A protein surface that mixes acidic and basic side chains poses an awkward problem for an antibody. A charge that suits one residue may repel its neighbour, and every polar group buried on binding needs a partner to replace the water it loses. The surface here belonged to an ArnR1-like winged helix-turn-helix domain-containing protein from unclassified Theionarchaea.

Target sequence: MAQKRRLRILAGRVATREILETIVESERAQYKDFIGYASISSINLRLREMETCGLIEHHMSREEKREEWYTPTEAGIQFSKQLKQIDELDERISQE

Starting antibody Fv: VH: QVQLQQSGPELVKPGASVKMSCKASGYDFTIKYIGWVKQRTGQGLEWIGEIIFKNDDTYYNEKFKDKATLTADKSSNTAYMQLSSLTSEDSAVYFCARWRAIEGYAFVYWGQGTTVTVSS VL: DIELTQSPASLSASVGETVTITCRASGNINGYLAWYQQKQGKSPQLLVYKASNLMDGVPSRFSGSGSGTQYSLKINSLQPEDFGSYYCQHAYGLYSTTFGGGTKLEIK

Predicted structure:
């Protein structure tokens, strides 16, 4: 059975583009890099949703020295490209 | 295709400083950073540190904090490493390299190396 | 900080033999281990990333394996062009990376 179309839903959610683009472009993003894209609760929910969809990976280091960061997956990179293509199309349509 | 072109060999005296360059070219310059690696003749590889072009953030191996200074020029896509207070232990080949997250931060692209010789 | 202990430091083998190089991490690196080949006078070349994935163009006689703290690089049917030095490397952690001490492989 194919997975639900969670990507369609996620593409319309606040901060999805900004958070995913930040992770894909930096390849090693920290939580502080997302501050300001939306409310804290929205950012936290998006991160969980993107991880669940397999678009990003969440990493934590050794317990005595806490490091936390996010990396893209292959699917996350592709989804980010597709979101950019949608934005480009929107720009072309609005200019016509 | 990312290519890393390093500056030529350096012959320097003890106590001096040297500055070498690493120019990045190719597609996909959206996220730019350069790591630096030392290798003495017949010895292994040592990570020196890295610089993030976007904001000039630097991260150093503690061993090299007082030896190396990393800088970058975004307009020329060039990273620089300056080594100070040179001793014979600084005689080595110095590589610049770039990792990618998909390869688990492995260094996929390497420069050809810059040889530094500190003569007594 | 995570240390890598690579063994053996040197290895002599004949063409056609199978050799194994090991890399032990002082803590769990979650499969974020790479293997490099370096020929004398050249830059290192990435062979294996994320423990077991071969880079494009690397001969299939090379294979990587391992998880947690224990990792290996195996070279089946050793060829003359496999002579050189081999290094493991980890980068699991924020801006933290280390190389193993290296293995010099000499062909008899």
């Amino acid at each position: 059975m194919a997975q639900k179309r969670r990507l369609r839903i996620l593409a319309g959610r606040v901060a999805t583009r900004e958070i995913l683009e930040t992770i894909v472009e930096s390849e090693r993003a920290q939580y502080k890099d997302f501050i300001g894209y939306a409310s804290i609760s929205s950012i936290n929910l998006r991160l969980r949703e993107m991880e669940t969809c397999g678009l990003i990976e969440h990493h934590m280091s050794r317990e005595e020295k806490r490091e936390e960061w996010y990396t893209p997956t292959e699917a996350g990179i592709q989804f980010s490209k597709q979101l950019k293509q949608i934005d480009e199309l929107d720009e072309r349509i609005s200019q016509e | 295709q990312v290519q890393l072109q390093q500056s030529g060999p350096e012959l320097v005296k003890p106590g001096a400083s040297v500055k070498m360059s690493c120019k990045a070219s190719g597609y996909d310059f959206t996220i730019k950073y350069i790591g630096w690696v030392k290798q003495r003749t017949g010895q292994g590889l040592e990570w020196i540190g890295e610089i993030i072009f976007k904001n000039d953030d630097t991260y150093y191996n503690e061993k090299f904090k007082d030896k190396a200074t990393l800088t970058a020029d975004k307009s020329s896509n060039t990273a620089y490493m300056q080594l100070s207070s040179l001793t014979s232990e600084d005689s080595a080949v110095y590589f610049c390299a770039r990792w990618r997250a998909i390869e688990g931060y492995a260094f996929v692209y390497w420069g050809q190396g810059t040889t530094v010789t500190v003569s007594s | 900080d995570i240390e890598l202990t690579q063994s053996p430091a040197s290895l002599s083998a004949s063409v056609g033999e199978t050799v194994t190089i090991t890399c032990r991490a002082s803590g769990n690196i979650n499969g974020y281990l790479a293997w490099y080949q370096q020929k004398q006078g050249k830059s290192p070349q990435l062979l294996v990333y994320k423990a077991s994935n071969l880079m494009d163009g690397v001969p299939s006689r090379f294979s990587g394996s391992g998880s947690g703290t224990q990792y290996s690089l195996k070279i089946n049917s050793l060829q003359p062009e496999d002579f050189g030095s081999y290094y493991c490397q980890h980068a699991y952690g924020l801006y933290s990376t280390t190389f193993g001490g290296g293995t010099k492989l000499e062909i008899k």

All structures and changes in binding were computed predictions, and none was checked by experiment. At each step, a script made substitutions in the best design so far, the incumbent. Residues are numbered sequentially along each chain.

## Step 1: Both CDR3 loops

Think of heavy-chain E103F with light-chain S96P as a predicted downgrade to binding. The pair traded an acid for an aromatic ring in CDR-H3 and put proline in CDR-L3. Neither this variant nor the start could be placed reliably on the target, so contacts offered no explanation.

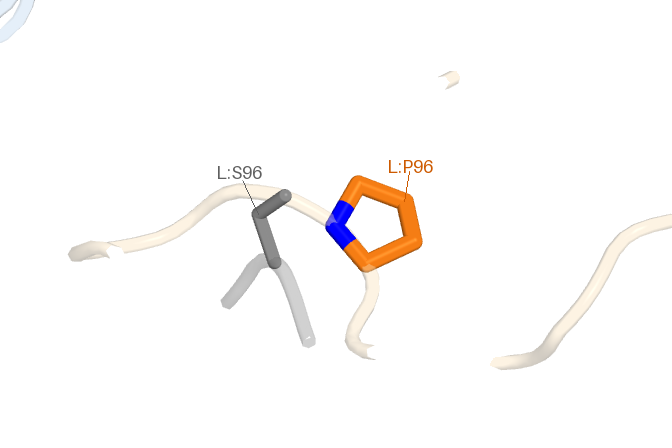
Light-chain S96P, old side chain gray and new orange, with no target residue (blue in other close-ups) near enough to draw. Throughout, dashed lines are the polar contacts of just the one model drawn; a bond that most other predictions lack is treated as absent in the text.

## Step 2: Valine and arginine

As a result of heavy-chain I31V and light-chain Y92R, predicted affinity decreased. CDR-H1 lost one carbon, while CDR-L3 exchanged a ring for a positive charge. The binding geometry stayed uncertain.

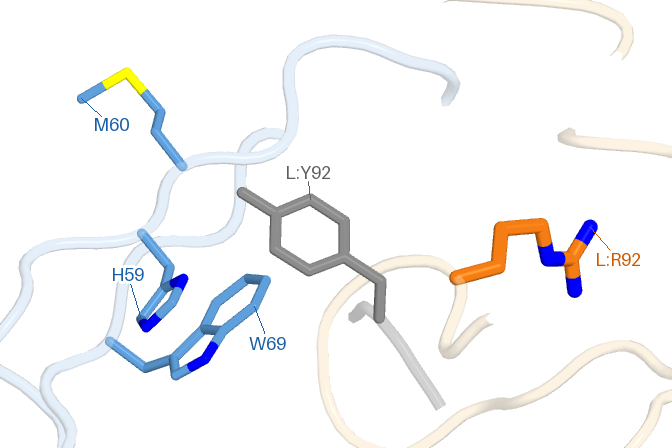
Light-chain Y92R with target H59, M60 and W69.

## Step 3: Threonine and glycine

Heavy-chain I31T with light-chain Y92G rendered the antibody, by prediction, a less potent binder than the incumbent. The same two positions shed hydrophobic bulk, but no dependable structure showed whether that mattered.

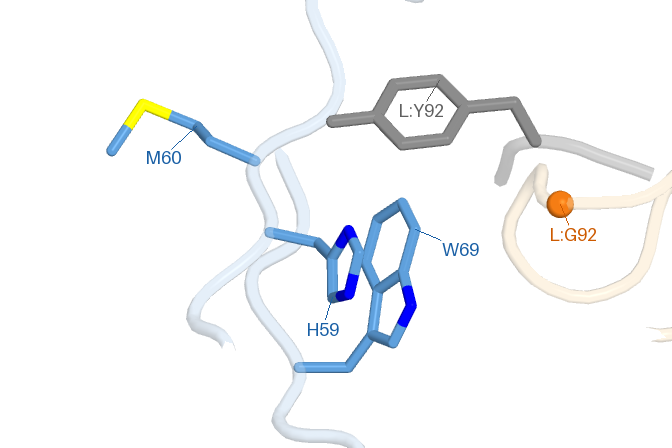
Light-chain Y92G with target H59, M60 and W69.

## Step 4: Three positions in CDR-H3

Relative to the incumbent, heavy-chain W99D, R100I and Y105T seemed to disfavor complex formation in the model. The loop lost two aromatics and a positive charge while gaining an acid. Its placement remained unresolved.

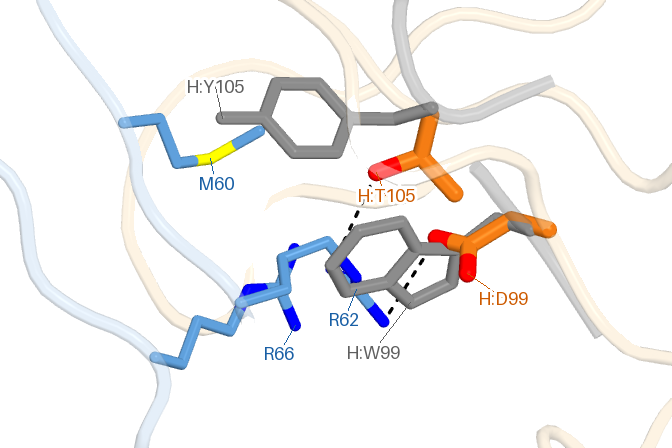
Heavy-chain Y105T and W99D with target M60, R62 and R66, the old binder laid onto the new pose.

## Step 5: Serine to proline

For light-chain S96P alone, the computed call was worse. Proline restricts the backbone and removes an amide hydrogen, which may have suited CDR-L3 poorly, though no trustworthy contacts supported that idea.

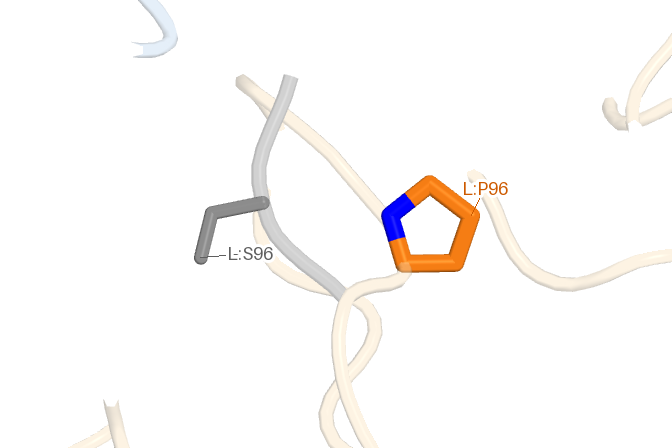
Light-chain S96P, the old binder laid onto the new pose, with no target residue in drawing range.

## Step 6: Tyrosine to glycine

The light-chain Y95G variant's predicted engagement with the target faded. Glycine removed a ring and may have loosened CDR-L3, but the complex was too uncertain to reveal a cause.

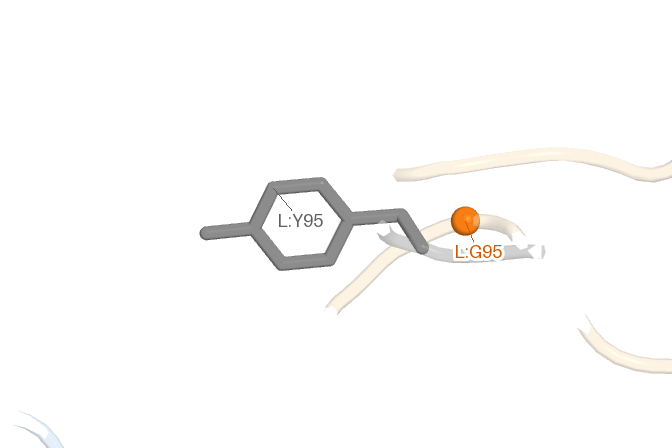
Light-chain Y95G, the old binder laid onto the new pose, with no target residue close enough to show.

## Step 7: Two serines and a tryptophan

Heavy-chain I31S, A101S and Y105W amounted to a predicted downgrade. They added a hydroxyl each to CDR-H1 and CDR-H3 and enlarged an aromatic in the latter, without settling how the antibody sat.

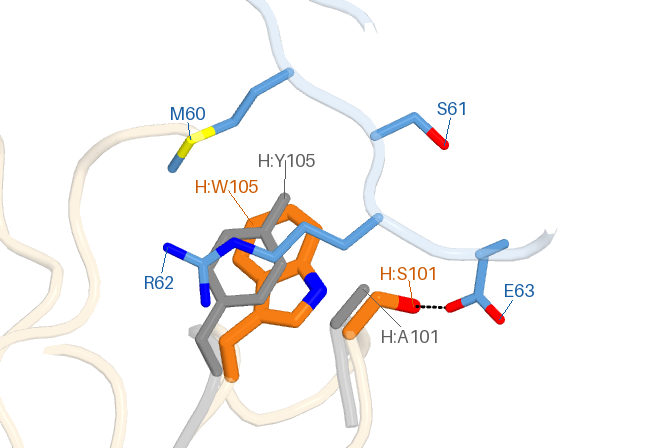
Heavy-chain Y105W and A101S with target M60, S61, R62 and E63, the old binder laid onto the new pose.

## Step 8: Alanine to proline

With light-chain A91P, computed affinity fell. This proline may also have strained CDR-L3, although there was no reliable interface to inspect.

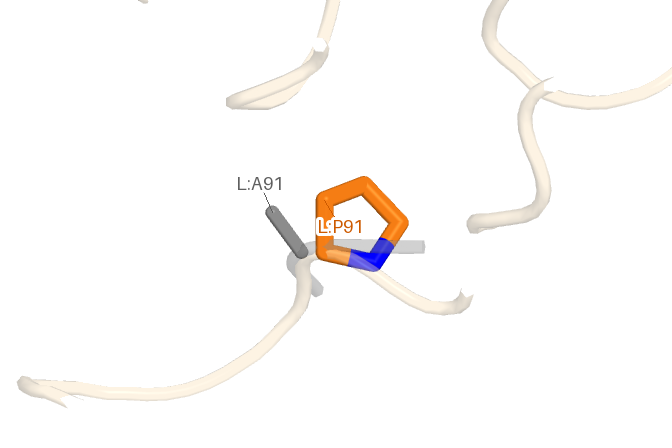
Light-chain A91P, with no target residue near enough to draw.

## Step 9: Two aromatic positions

Heavy-chain W99Y with light-chain Y92G was expected to make the antibody a less potent binder. Both CDR3 loops lost bulk, and their contacts remained unclear. The starting design was still the incumbent.

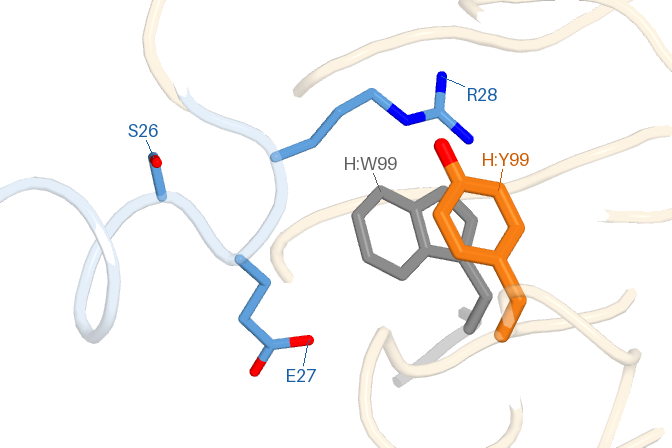
Heavy-chain W99Y with target S26, E27 and R28.

## Step 10: A tyrosine in each chain

Relative to the incumbent, heavy-chain Y105E with light-chain Y95G seemed to favor the modelled complex by a large margin, and both were carried forward. The antibody now had a credible position on the target. In CDR-H3, E105 formed a salt bridge with target R28, a pairing that neutral tyrosine could not offer. Light-chain G95 made no consistent target contact.

Because Y95G alone had lost in step 6, the glutamate was the likelier driver. It was never tried alone, however, and the two may have worked together.

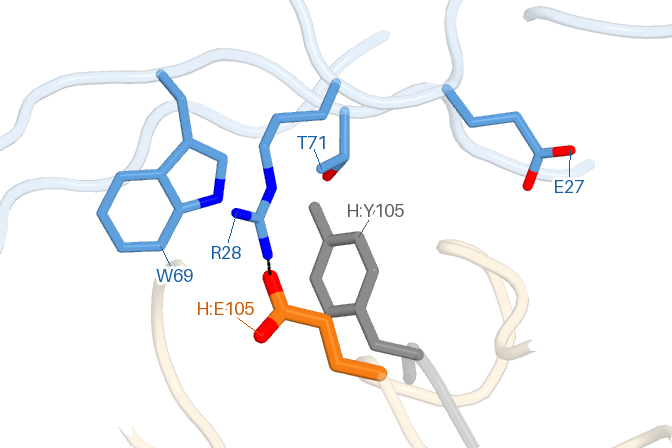
Heavy-chain Y105E with target E27, R28, W69 and T71.

## Step 11: All three heavy-chain CDRs

For heavy-chain I34M, I52V and E103Y, the computed call was better, and the trio joined the incumbent. None of these positions touched the target consistently, before or after. Elsewhere, heavy-chain R100 gained packing and a salt bridge with target E27, while heavy-chain I102 lost its contact with target I77.

The benefit was presumably indirect. Removing the acid at 103 may have freed R100 to pair with the target, or the other substitutions may have shifted the loops. None could be credited individually.

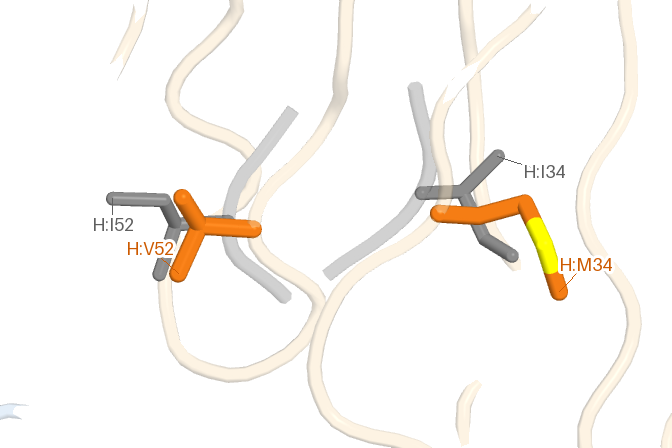
Heavy-chain I52V and I34M, with no target residue in drawing range.

## Step 12: Light-chain position 92

The light-chain Y92G variant's predicted engagement intensified, making it the new incumbent. The tyrosine had hydrogen-bonded to target H59 and rested against H59 and W69, whereas glycine only grazed target S61, R62 and W69.

The gains appeared in the heavy chain. Y33 settled against target R28, I102 met target E74, and E105 hydrogen-bonded to target W69, although K32 lost its packing with target E25. Removing the ring plausibly let the heavy chain seat better. The same substitution had been part of losing pairs in steps 3 and 9, so its value probably depended on the surrounding sequence.

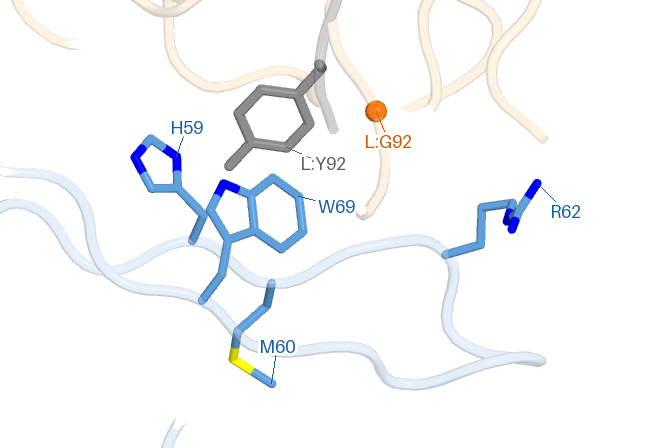
Light-chain Y92G with target H59, M60, R62 and W69.

## Step 13: Arginine and proline

As a result of heavy-chain Y33R and R100P, predicted affinity dropped sharply. In CDR-H1, Y33 had hydrogen-bonded to the backbone of target S26 and lain against target R28. Arginine kept the packing but lost the bond and brought two positive charges together. In CDR-H3, proline gave up the salt bridge and hardly reached target E27.

Heavy-chain W99 also lost its packing with target E27 and R28, as did heavy-chain A101 with target T71. Charge repulsion and a distorted loop could both have contributed.

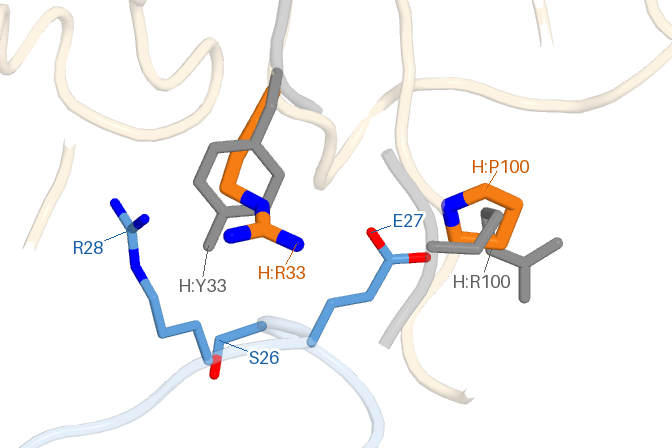
Heavy-chain Y33R and R100P with target S26, E27 and R28.

## Step 14: Glutamate to phenylalanine

Heavy-chain E105F was predicted to render the antibody far less potent at binding than the incumbent. Glutamate had both touched and hydrogen-bonded to target W69. Phenylalanine leaned on target R28 and T71 instead.

Heavy-chain K32 regained packing with target E25, but heavy-chain A101 lost it with target P72, and light-chain Y32 with target E57. The backbone hydrogen bond from light-chain L94 to target E67 also disappeared. A nonpolar ring was apparently a poor replacement for a hydrogen-bond acceptor near an arginine.

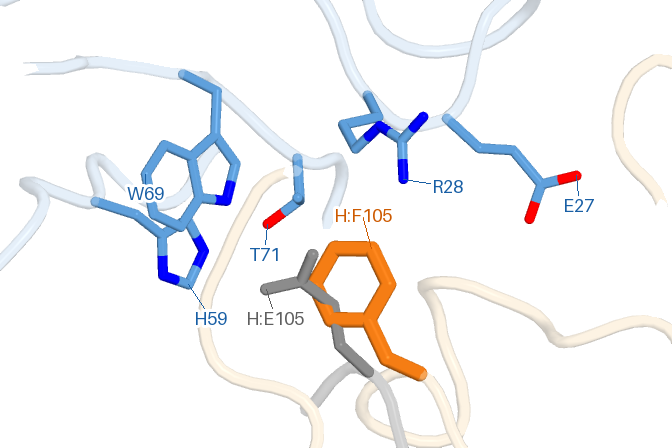
Heavy-chain E105F with target E27, R28, H59, W69 and T71.

## Step 15: Two basic residues

Against the incumbent, heavy-chain K32S with R100N seemed to strongly disfavor the modelled complex. K32 had hydrogen-bonded to the backbone of target E25, and R100 had paired with target E27. With both shortened and neutralized, the antibody could no longer be placed reliably. This acidic stretch probably called for long, positive side chains, though the two effects were not separated.

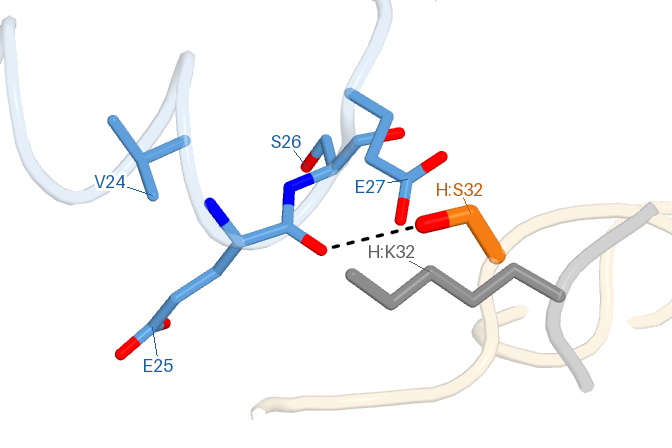
Heavy-chain K32S with target V24, E25, S26 and E27.

## Step 16: Isoleucine to arginine

For heavy-chain I102R, the computed call was far worse. Isoleucine had packed against target E74, and arginine formed a salt bridge with it. Meanwhile, packing vanished between heavy-chain Y33 and target R28, and between light-chain Y32 and target E57. Fitting the longer side chain into CDR-H3 may have disturbed more than the new charge pair could repay.

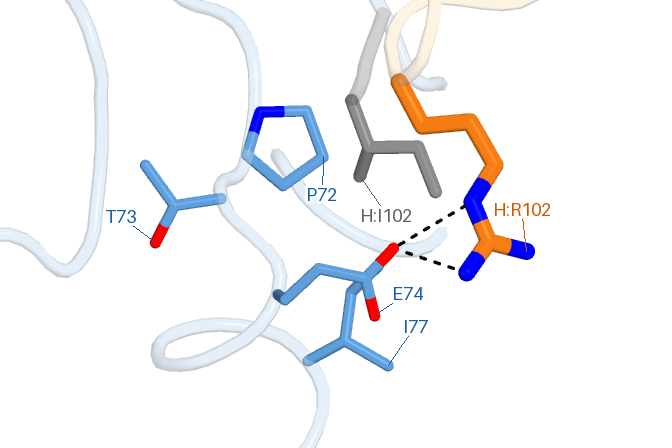
Heavy-chain I102R with target P72, T73, E74 and I77.

## What the predictions favored

The best design came from step 12, with a confidently modelled interface and far better predicted binding than the start. It carried heavy-chain I34M, I52V, E103Y and Y105E, plus light-chain Y92G and Y95G.

Final sequence: VH: QVQLQQSGPELVKPGASVKMSCKASGYDFTIKYMGWVKQRTGQGLEWIGEIVFKNDDTYYNEKFKDKATLTADKSSNTAYMQLSSLTSEDSAVYFCARWRAIYGEAFVYWGQGTTVTVSS VL: DIELTQSPASLSASVGETVTITCRASGNINGYLAWYQQKQGKSPQLLVYKASNLMDGVPSRFSGSGSGTQYSLKINSLQPEDFGSYYCQHAGGLGSTTFGGGTKLEIK

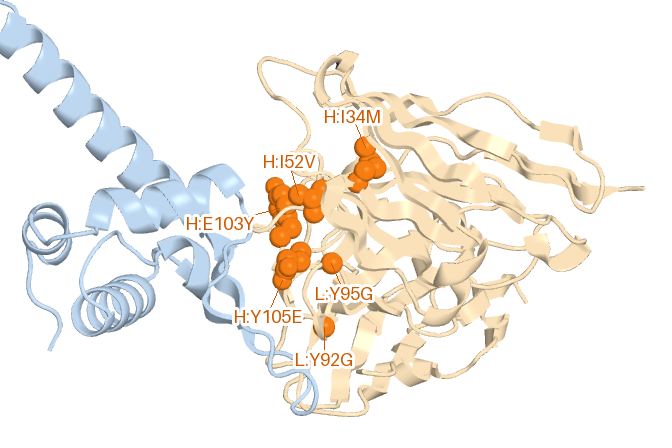
The final complex, target pale blue and binder pale orange, with side chains that differ from the start as orange spheres.

The predictions favored matching both of the target's adjacent charges, E27 and R28. Heavy-chain R98 and R100 paired with the acid and heavy-chain E50 with the base, while the rings of heavy-chain Y33 and W99 packed alongside. Heavy-chain K32 reached the nearby target backbone. At heavy-chain 105 the preference was for glutamate, which ended up bonded to target W69, and at heavy-chain 102 for hydrophobic isoleucine over arginine.

In the light chain, Y32 and K50 met target E57, D1 paired with target R62, and L94 lay against target R28, Q30, E67 and W69, though none of these positions was varied. Once the antibody was seated, glycine was favored over tyrosine at light-chain 92.

The predictions argued against placing a positive charge beside target R28, stripping the basic residues facing target E25 and E27, or adding a salt bridge at the expense of the surrounding fit. Prolines in the CDR3 loops appeared only in losing designs.